Designing a minibinder against a DUF306 domain

The target is a DUF306 domain-containing protein from Oxalobacteraceae.

Target sequence: MKTVQRRHMQYVAGTAAAVLLATGCAGVAGTGGQAQLAGSAWQLVGYQAAGTGTAEVRPARPDQYQLRFGADGRLSARVDCNQGSGTWSATPGAAGGASGSLMLGPLATTRMMCPPSPLGGRLPGDIEAMRSYRIDGGRLHLELAGGGGIYTWERVSP

Starting binder: SLADEIEDELYRLFKAYPPDSDEFFEEFIEILEELEDNYDPDDAAEAMLLEDMREFREYLEELRA

In silico complex, binder last:
């Protein structure tokens, strides 16, 4: 019986010095239509698990969790006291790019020990389970696969 | 709220001692017991905080082993 452990251990210090890698040459080609996520940045408003009557869990601080969707397919994140990076791609649906399916790659994060909190280390594990996006009224809703719930975000400056 | 109070106590603890010290472990356990004794199982934030603190306790135990 093995439980997946959430860990608040020190991680490799990253700097994201960016660099890049991007090999710019590798630019992630746009995914075929235009997703309204490209170039956008968001901070978490809350998480609501699936199920009738579930309450929304809010972050302890407004800027505690952030996602930035680079137009080049890079994803960068703030995860409590840690910084993370990964990739994203989307397949827009028929709504003009305001919604569609989503793939987020694994998030490589720095591993400082953050104090425990209600949303703890949950977001990095949930990132790989997000399967769709919808933007409505300045809010972004990221839905988890398998009825795992919804993370709702508000737009911030990129 | 109880989750907010526990988070404030944890922030103070993280500033006061190194995580591998006996003082950190002893105070962390006291804060965890405070939450266990007082949380509302139907409050999602309190329940999620409790689960995360229990996982962190396992990490601290591994660090001390």
């Amino acid at each position: 019986m093995k439980t997946v452990q959430r860990r608040h251990m020190q991680y490799v210090a990253g700097t994201a010095a960016a660099v890049l890698l991007a090999t710019g040459c590798a630019g992630v080609a746009g995914t075929g239509g235009q997703a309204q996520l490209a170039g956008s940045a968001w901070q978490l408003v809350g998480y609501q698990a699936a199920g009738t009557g579930t309450a929304e869990v809010r972050p302890a601080r407004p800027d505690q969790y952030q996602l930035r969707f680079g137009a080049d397919g890079r994803l960068s994140a703030r995860v409590d006291c840690n910084q993370g990076s990964g990739t994203w791609s989307a397949t827009p649906g028929a709504a003009g790019g305001a919604s569609g399916s989503l793939m987020l790659g694994p998030l490589a994060t720095t591993r400082m020990m953050c104090p425990p909190s209600p949303l703890g280390g949950r977001l990095p594990g949930d990132i790989e389970a997000m399967r769709s996006y919808r933007i409505d009224g300045g809010r972004l809703h990221l839905e988890l696969a398998g009825g795992g719930g919804i993370y709702t975000w508000e737009r911030v400056s990129p | 709220s109880l989750a907010d109070e526990i988070e404030d106590e944890l922030y103070r603890l993280f500033k006061a001692y190194p995580p591998d010290s006996d003082e950190f472990f002893e105070e962390f356990i006291e804060i965890l017991e405070e939450l266990e004794d007082n949380y509302d199982p139907d409050d999602a934030a309190e329940a999620m905080l409790l689960e995360d603190m229990r996982e962190f306790r396992e990490y601290l135990e591994e660090l001390r082993a």

All structures and outcomes here are computed, and experiments might show something different.

The first design changes binder Pro19 to Lys, Glu51 to Leu and Tyr59 to Phe. Loop residue Pro19 and Tyr59, in helix 3, both touch target Met113, while Glu51 has no steady contact. Does this variant retain less predicted affinity than the starting binder?

Prediction: Yes, it retains less, and the start remains the current lead. The model cannot place the variant reliably. Altering both neighbors of target Met113 may disturb its seat, but no single mutation can be blamed.

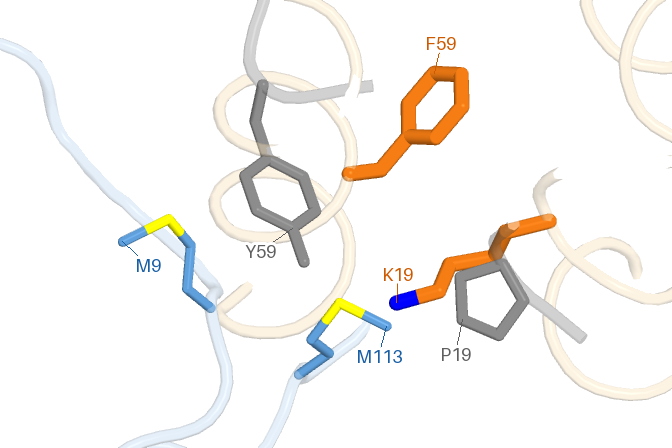
Tyr59 to Phe and Pro19 to Lys near target Met9 and Met113, with old side chains gray, new ones orange and target residues blue. Throughout, dashed lines are the polar contacts of just the one model drawn; the text counts only contacts that most of the models share.

In helix 3, Leu49 lies against target Pro116, Ser117 and Pro118, Phe56 meets target Met113 and Pro116, and Glu55 has no lasting partner. Do Leu49 to Ile, Glu55 to Gln and Phe56 to Leu render the binder less effective?

Prediction: Yes, less effective, so the lead stands. No dependable binding arrangement emerges. Both hydrophobic replacements keep their character but change shape, which may matter against rigid prolines.

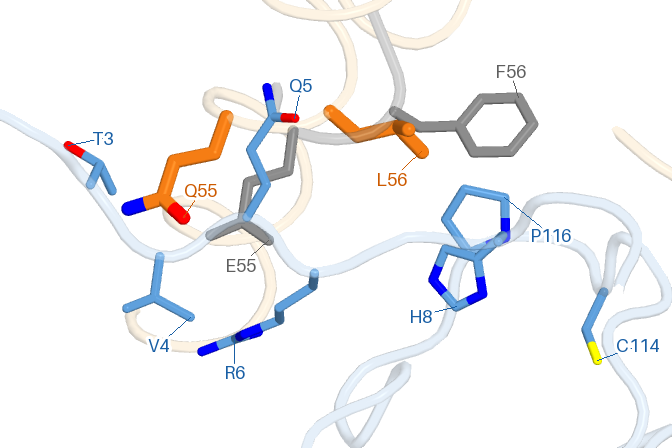
Phe56 to Leu and Glu55 to Gln, with target residues including Cys114 and Pro116.

Glu7, in helix 1, rests against target Ser117 and Pro118. Would ordering Glu7 to Leu give us a better binder?

Prediction: Yes, a far better binder, which becomes the current lead. Leu7 touches only target Pro118, and binder Phe14, Ala45 and Met48 lose their packing with target Cys114, Pro118 and Leu119, respectively. A nonpolar side chain may suit the proline ring, but the contacts do not explain so large a gain.

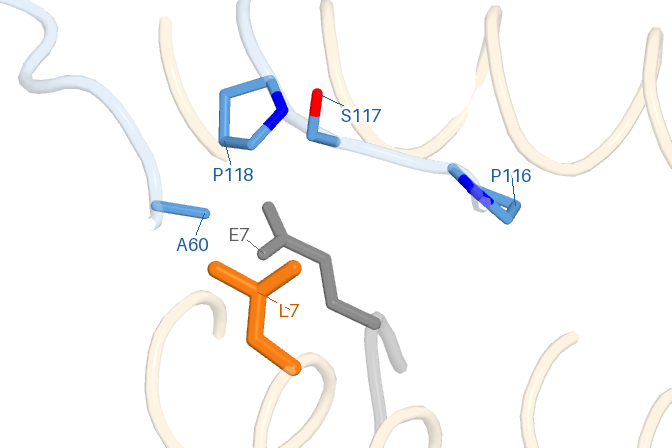
Glu7 to Leu beside target Ala60, Pro116, Ser117 and Pro118.

Now take Leu7 back to Glu, Ile29 to Leu and Asp52 to Thr. Leu7 touches target Pro118, and Ile29, in helix 2, has no steady contact. Asp52, in helix 3, lies against target Pro116 and hydrogen-bonds to the backbone of target Ser117. Is this variant a stronger binder?

Prediction: Yes, stronger, and it takes the lead. Thr52 keeps both interactions and adds target Gly121, while Glu7 only grazes the target and Leu29 stays clear. Binder Phe14 gains target Met113 and Cys114, and Pro19 gains target Met113, though Phe28 leaves target Pro116. Threonine may help by offering a hydrogen bond without burying a charge. Evidently the modelled gain does not require Leu7.

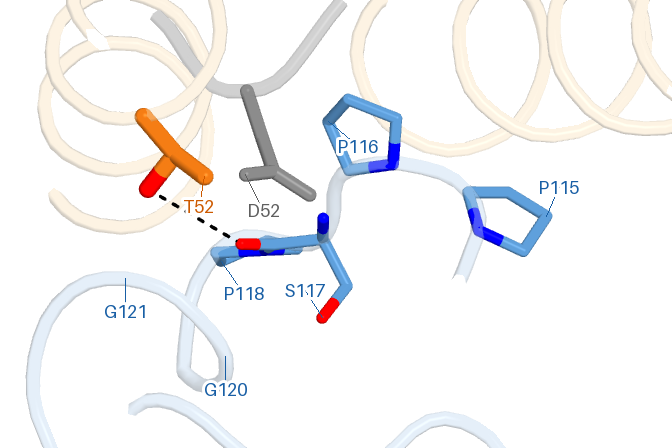
Asp52 to Thr among target Pro116, Ser117, Pro118 and Gly121.

Phe14, in helix 1, covers target Met113, Cys114, Pro115 and Pro116. Loop residue Asp42 has no regular partner, and Ala44, in helix 3, brushes target Ala55 and Val57. Gain, loss or no change from Phe14 to His, Asp42 to Asn and Ala44 to Pro?

Prediction: A large loss, and the lead stays. His14 holds only target Pro115, and Thr52 loses target Gly121. Pro44 settles against target Ala55 and Val57, while Asn42 makes no steady contact. The smaller, more polar ring at position 14 is the likeliest cause.

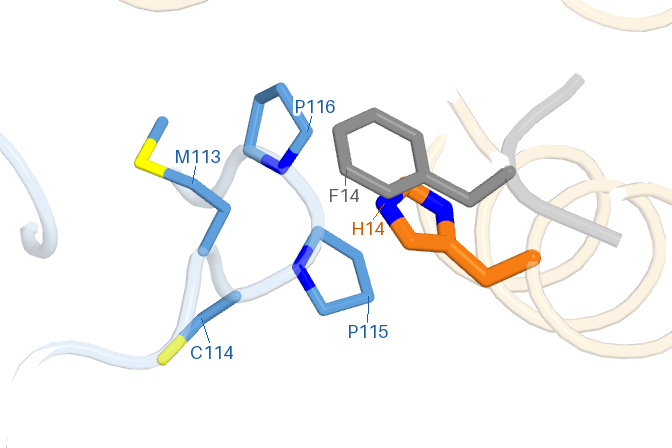
Phe14 to His against target Met113 through Pro116.

Leu10, in helix 1, touches target Pro116, and Ala45, in helix 3, skims target Val57 and Pro118. Thr52 meets target Pro116 and Gly121 and bonds to the Ser117 backbone. Does the binder bind better with Leu10 to Tyr, Ala45 to Leu and Thr52 to Val?

Prediction: No, far worse, and we discard it. Its position on the target is uncertain. Valine lacks threonine's hydrogen-bonding hydroxyl, and the two larger side chains may crowd the target's prolines.

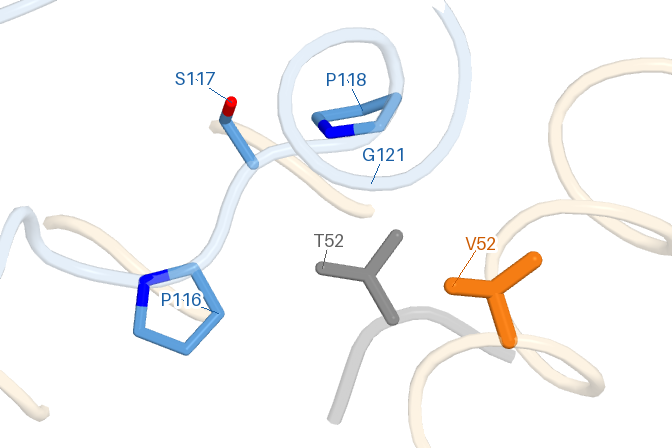
Thr52 to Val near target Pro116, Ser117, Pro118 and Gly121.

Consider Leu10 to Ala, Phe14 to Leu and Glu51 to Asp. Leu10 and Phe14 share target Pro116, with Phe14 also spanning Met113 through Pro115, and Glu51 now forms a salt bridge with target Arg122. Does this variant retain less affinity than the current lead?

Prediction: Yes, far less, so the lead holds. The model finds no convincing placement. Every side chain shrinks, plausibly thinning the hydrophobic surface and pulling the acid away from the arginine.

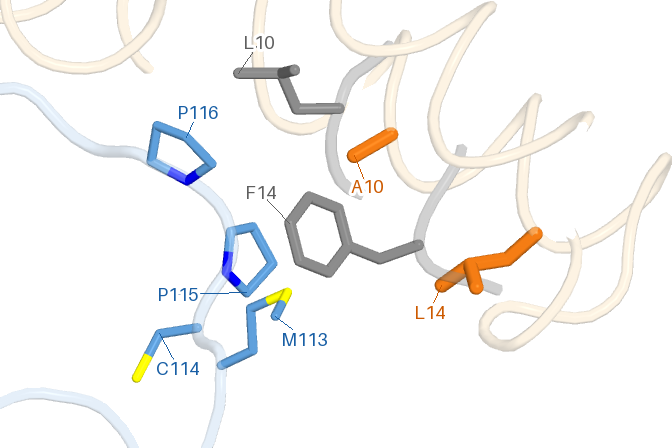
Phe14 to Leu and Leu10 to Ala beside target Met113 through Pro116.

Arg64, at the end of helix 3, has no steady contact with the target. Does Arg64 to Met render the binder less effective?

Prediction: No, about equally effective, and we keep Arg64. Met64 also stays off the target, which probably explains why losing the charge matters little.

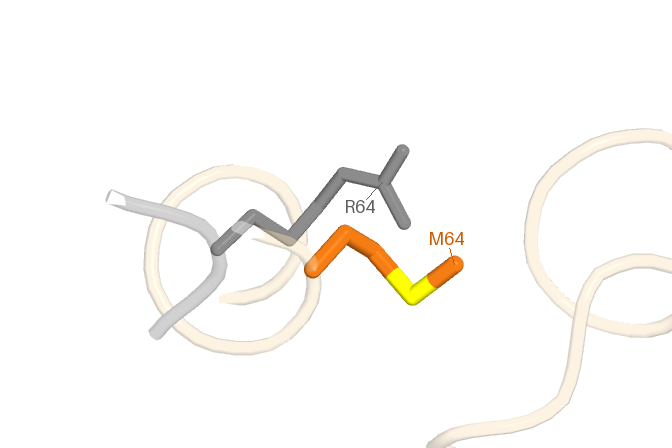
Arg64 to Met, with no target residue close enough to draw.

Phe14 spans target Met113 through Pro116, Ala45 lightly meets target Val57 and Pro118, and Glu51 pairs with target Arg122. Would ordering Phe14 to Ile, Ala45 to Met and Glu51 to Trp give us a better binder?

Prediction: No, a far worse binder, leaving the lead unchanged. The complex is too uncertain to read contacts from. Isoleucine offers no flat ring, tryptophan cannot form the salt bridge and methionine adds bulk; any of these could contribute.

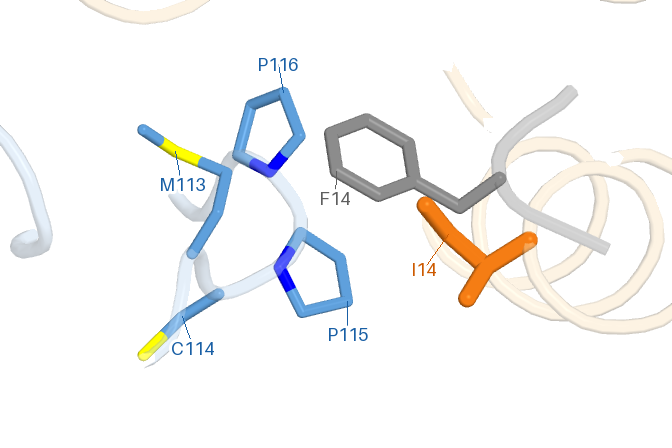
Phe14 to Ile next to target Met113 through Pro116.

Along helix 3 we change Thr52 to Glu, Phe56 to Met and Leu63 to Ser. Thr52 touches target Pro116 and Gly121 and bonds to the Ser117 backbone. Phe56 lies against target Met113 and Pro116, and Leu63 just reaches Met113. Is this variant a stronger binder?

Prediction: Yes, stronger, and it becomes the current lead. Glu52 trades threonine's contacts for a hydrogen bond to the backbone of target Gly121. Met56 keeps phenylalanine's partners, and Ser63 has no steady contact. Glutamate's reach and methionine's flexibility may both help, though this design cannot separate them.

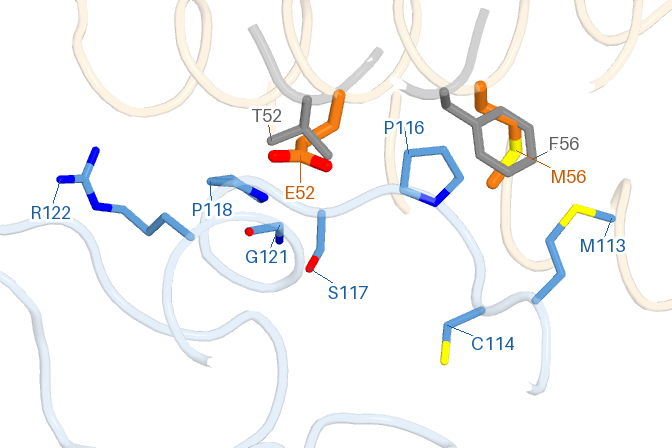
Thr52 to Glu and Phe56 to Met, with target Met113, Pro116, Ser117, Gly121 and Arg122.

Glu46, also in helix 3, has no lasting target partner. Gain, loss or no change from Glu46 to Asp?

Prediction: Essentially no change, so Glu46 stays. Asp46 keeps the charge and likewise makes no steady contact, presumably leaving the interface undisturbed.

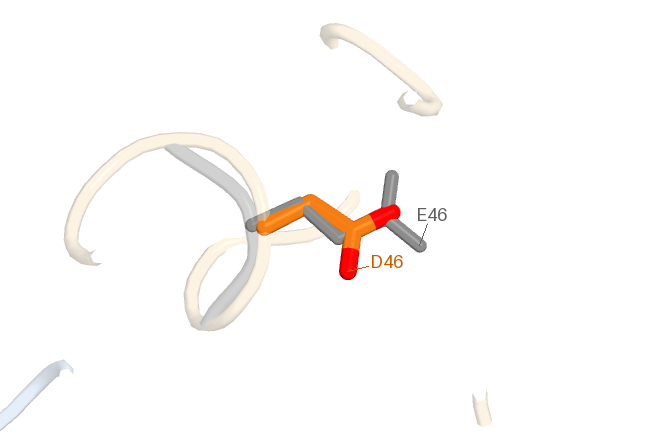
Glu46 to Asp, with no target residue within drawing range.

On this lead, Phe14 still covers target Met113 through Pro116, Asp42 has no steady partner and Ala44 grazes target Val57. Does the binder bind better with Phe14 to His, Asp42 to Asn and Ala44 to Pro in this setting?

Prediction: No, far worse, and the lead is kept. His14 again holds only target Pro115, Asn42 stays clear, and Pro44 meets target Ala55 and Val57. The binder also shifts, and Glu7 loses target Pro118. The revised helix 3 apparently cannot compensate.

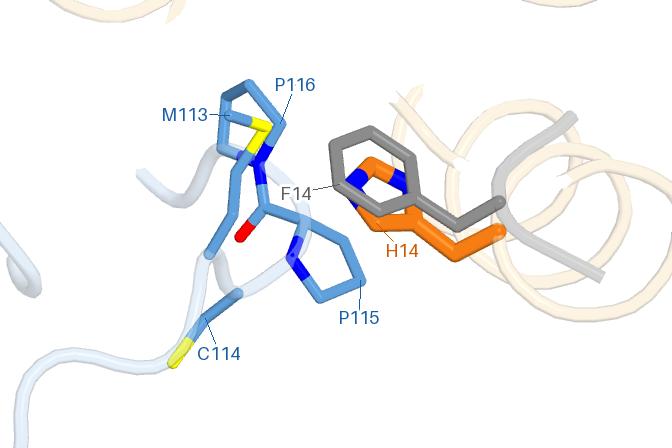
Phe14 to His alongside target Met113 through Pro116.

Met56 rests on target Met113 and Pro116. Does the variant taking Met56 back to Phe retain less affinity than the current lead?

Prediction: Yes, it retains less, so Met56 stays. Phe56 touches the same residues, so contacts alone do not explain the drop. This isolated mutation does show that the model prefers methionine here, perhaps because a flexible chain fits more closely than a rigid ring.

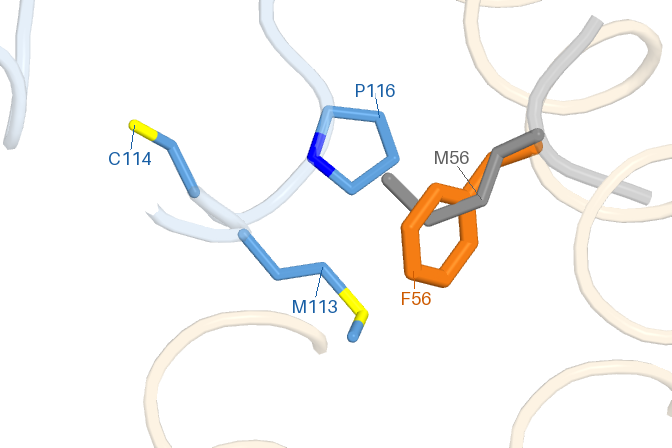
Met56 to Phe beside target Met113, Cys114 and Pro116.

In helix 3, Ala44 brushes target Val57, Leu49 lines target Pro116 through Pro118, and Leu60 skims target Met113. Do Ala44 to Met, Leu49 to Ile and Leu60 to Phe render the binder less effective?

Prediction: Yes, less effective, and we drop them. Met44 reaches target Ala49 and Val57, Phe60 presses on target Met113, and binder Met48 and Glu52 gain target Leu119 and Pro116, respectively. However, Ile49 loses target Pro116, and Pro19 loses target Met113. New contacts may not repay disturbing the existing fit.

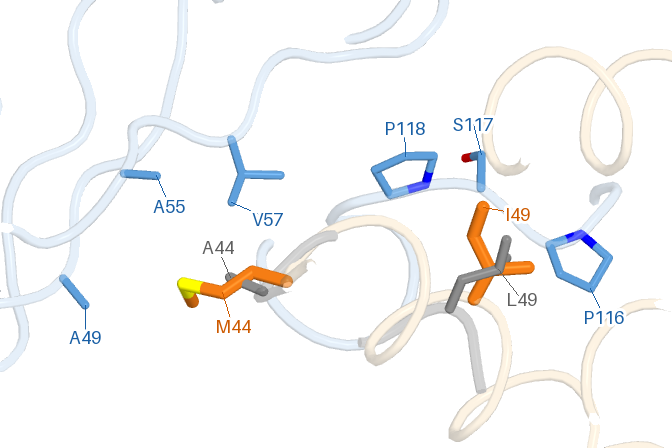
Leu49 to Ile and Ala44 to Met, with target Ala49, Val57 and Pro116 through Pro118.

Next come Phe14 to His, Ala47 to Val and Ser63 to Leu. Phe14 covers target Met113 through Pro116, while the other two, in helix 3, have no steady contact. Would ordering this design give us a better binder?

Prediction: No, a far worse binder, so the lead remains. No reliable arrangement is found. Suspicion falls on His14, the only mutation that replaces an interface residue.

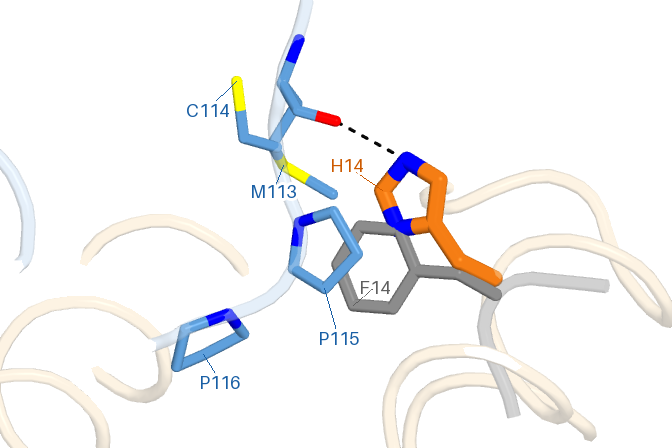
Phe14 to His near target Met113 through Pro116.

Tyr11, in helix 1, grazes target Pro115, Leu29 stays off the target, and Glu52 bonds to the backbone of target Gly121. Is the variant with Tyr11 to Glu, Leu29 to Glu and Glu52 to Asp a stronger binder?

Prediction: No, it is far weaker, and the lead stands. The model cannot settle on a placement. Aspartate may fall short of target Gly121, but earlier leads tolerated Asp52, so the new charges at 11 and 29 may matter more, perhaps by unsettling the binder's fold.

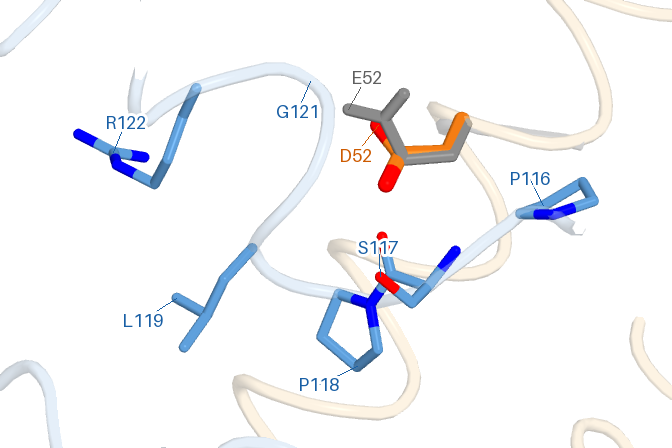
Glu52 to Asp, with target Pro116, Ser117, Gly121 and Arg122.

Glu7 touches target Ser117 and Pro118, Phe14 spans target Met113 through Pro116, and Met56 meets target Met113 and Pro116. Gain, loss or no change from Glu7 to Asp, Phe14 to Leu and Met56 to Phe?

Prediction: A large loss, and none is kept. The binder's placement is unreliable. Phe56 alone already carries a predicted cost, and shrinking residues 7 and 14 probably deepens it.

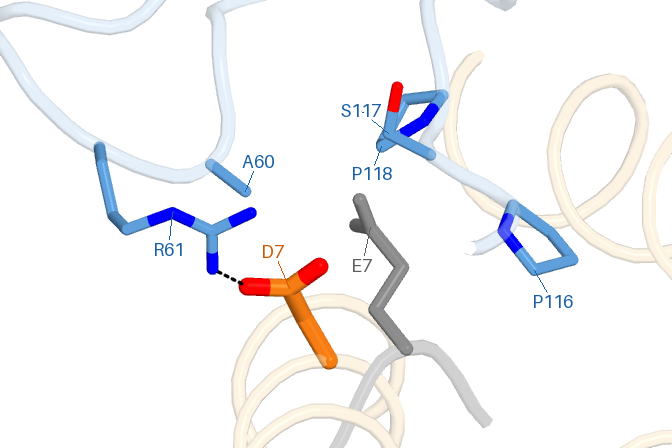
Glu7 to Asp near target Ala60, Arg61, Ser117 and Pro118.

Now isolate Phe14, which lies across target Met113 through Pro116. Does the binder bind better with Phe14 to His alone?

Prediction: No, far worse, so Phe14 stays. His14 touches target Cys114 and Pro115 but loses Met113 and Pro116, and binder Met48 loses target Tyr47. This mutation suffices for a large predicted loss, probably because a polar ring covers this nonpolar stretch poorly.

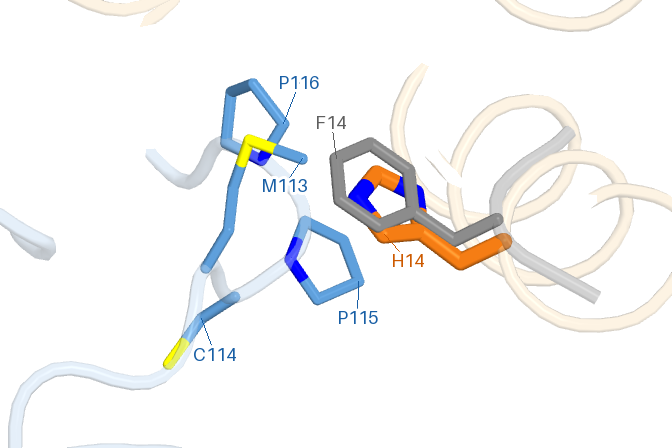
Phe14 to His on its own, with target Met113 through Pro116.

The best design overall is the current lead, which differs from the start by Ile29 to Leu, Asp52 to Glu, Phe56 to Met and Leu63 to Ser. It is predicted to bind far better than the start, with a confidently modelled interface.

Final binder: SLADEIEDELYRLFKAYPPDSDEFFEEFLEILEELEDNYDPDDAAEAMLLEEMREMREYLEESRA

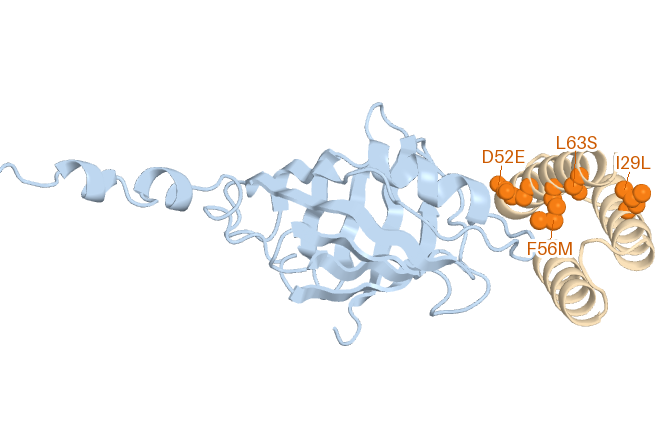
The final complex, with the target pale blue, the binder pale orange and side chains that differ from the start as orange spheres.

So what does this target want? The predictions favor nonpolar cover for its proline-rich loop from Met113 to Pro118. Binder Phe14 is the clearest requirement, and Met56 is preferred to phenylalanine. Leu10, Leu49 and Met53 surround target Pro116, Pro19 and Tyr59 flank target Met113, and Glu7 and the small Ala45 meet target Pro118. Met48 extends the interface to target Tyr47, Val57 and Arg122. Of these supporting positions, only 7 was changed alone, and both leucine and glutamate appear there in leads.

At position 52, the predictions favor a side chain able to hydrogen-bond to the target's backbone, as threonine and glutamate do, while positions 46 and 64 tolerate the substitutions tried. They argue against histidine at 14 and, less certainly because other mutations came along, against leucine or isoleucine at 14, isoleucine at 49, resizing Leu10 or enlarging Ala45.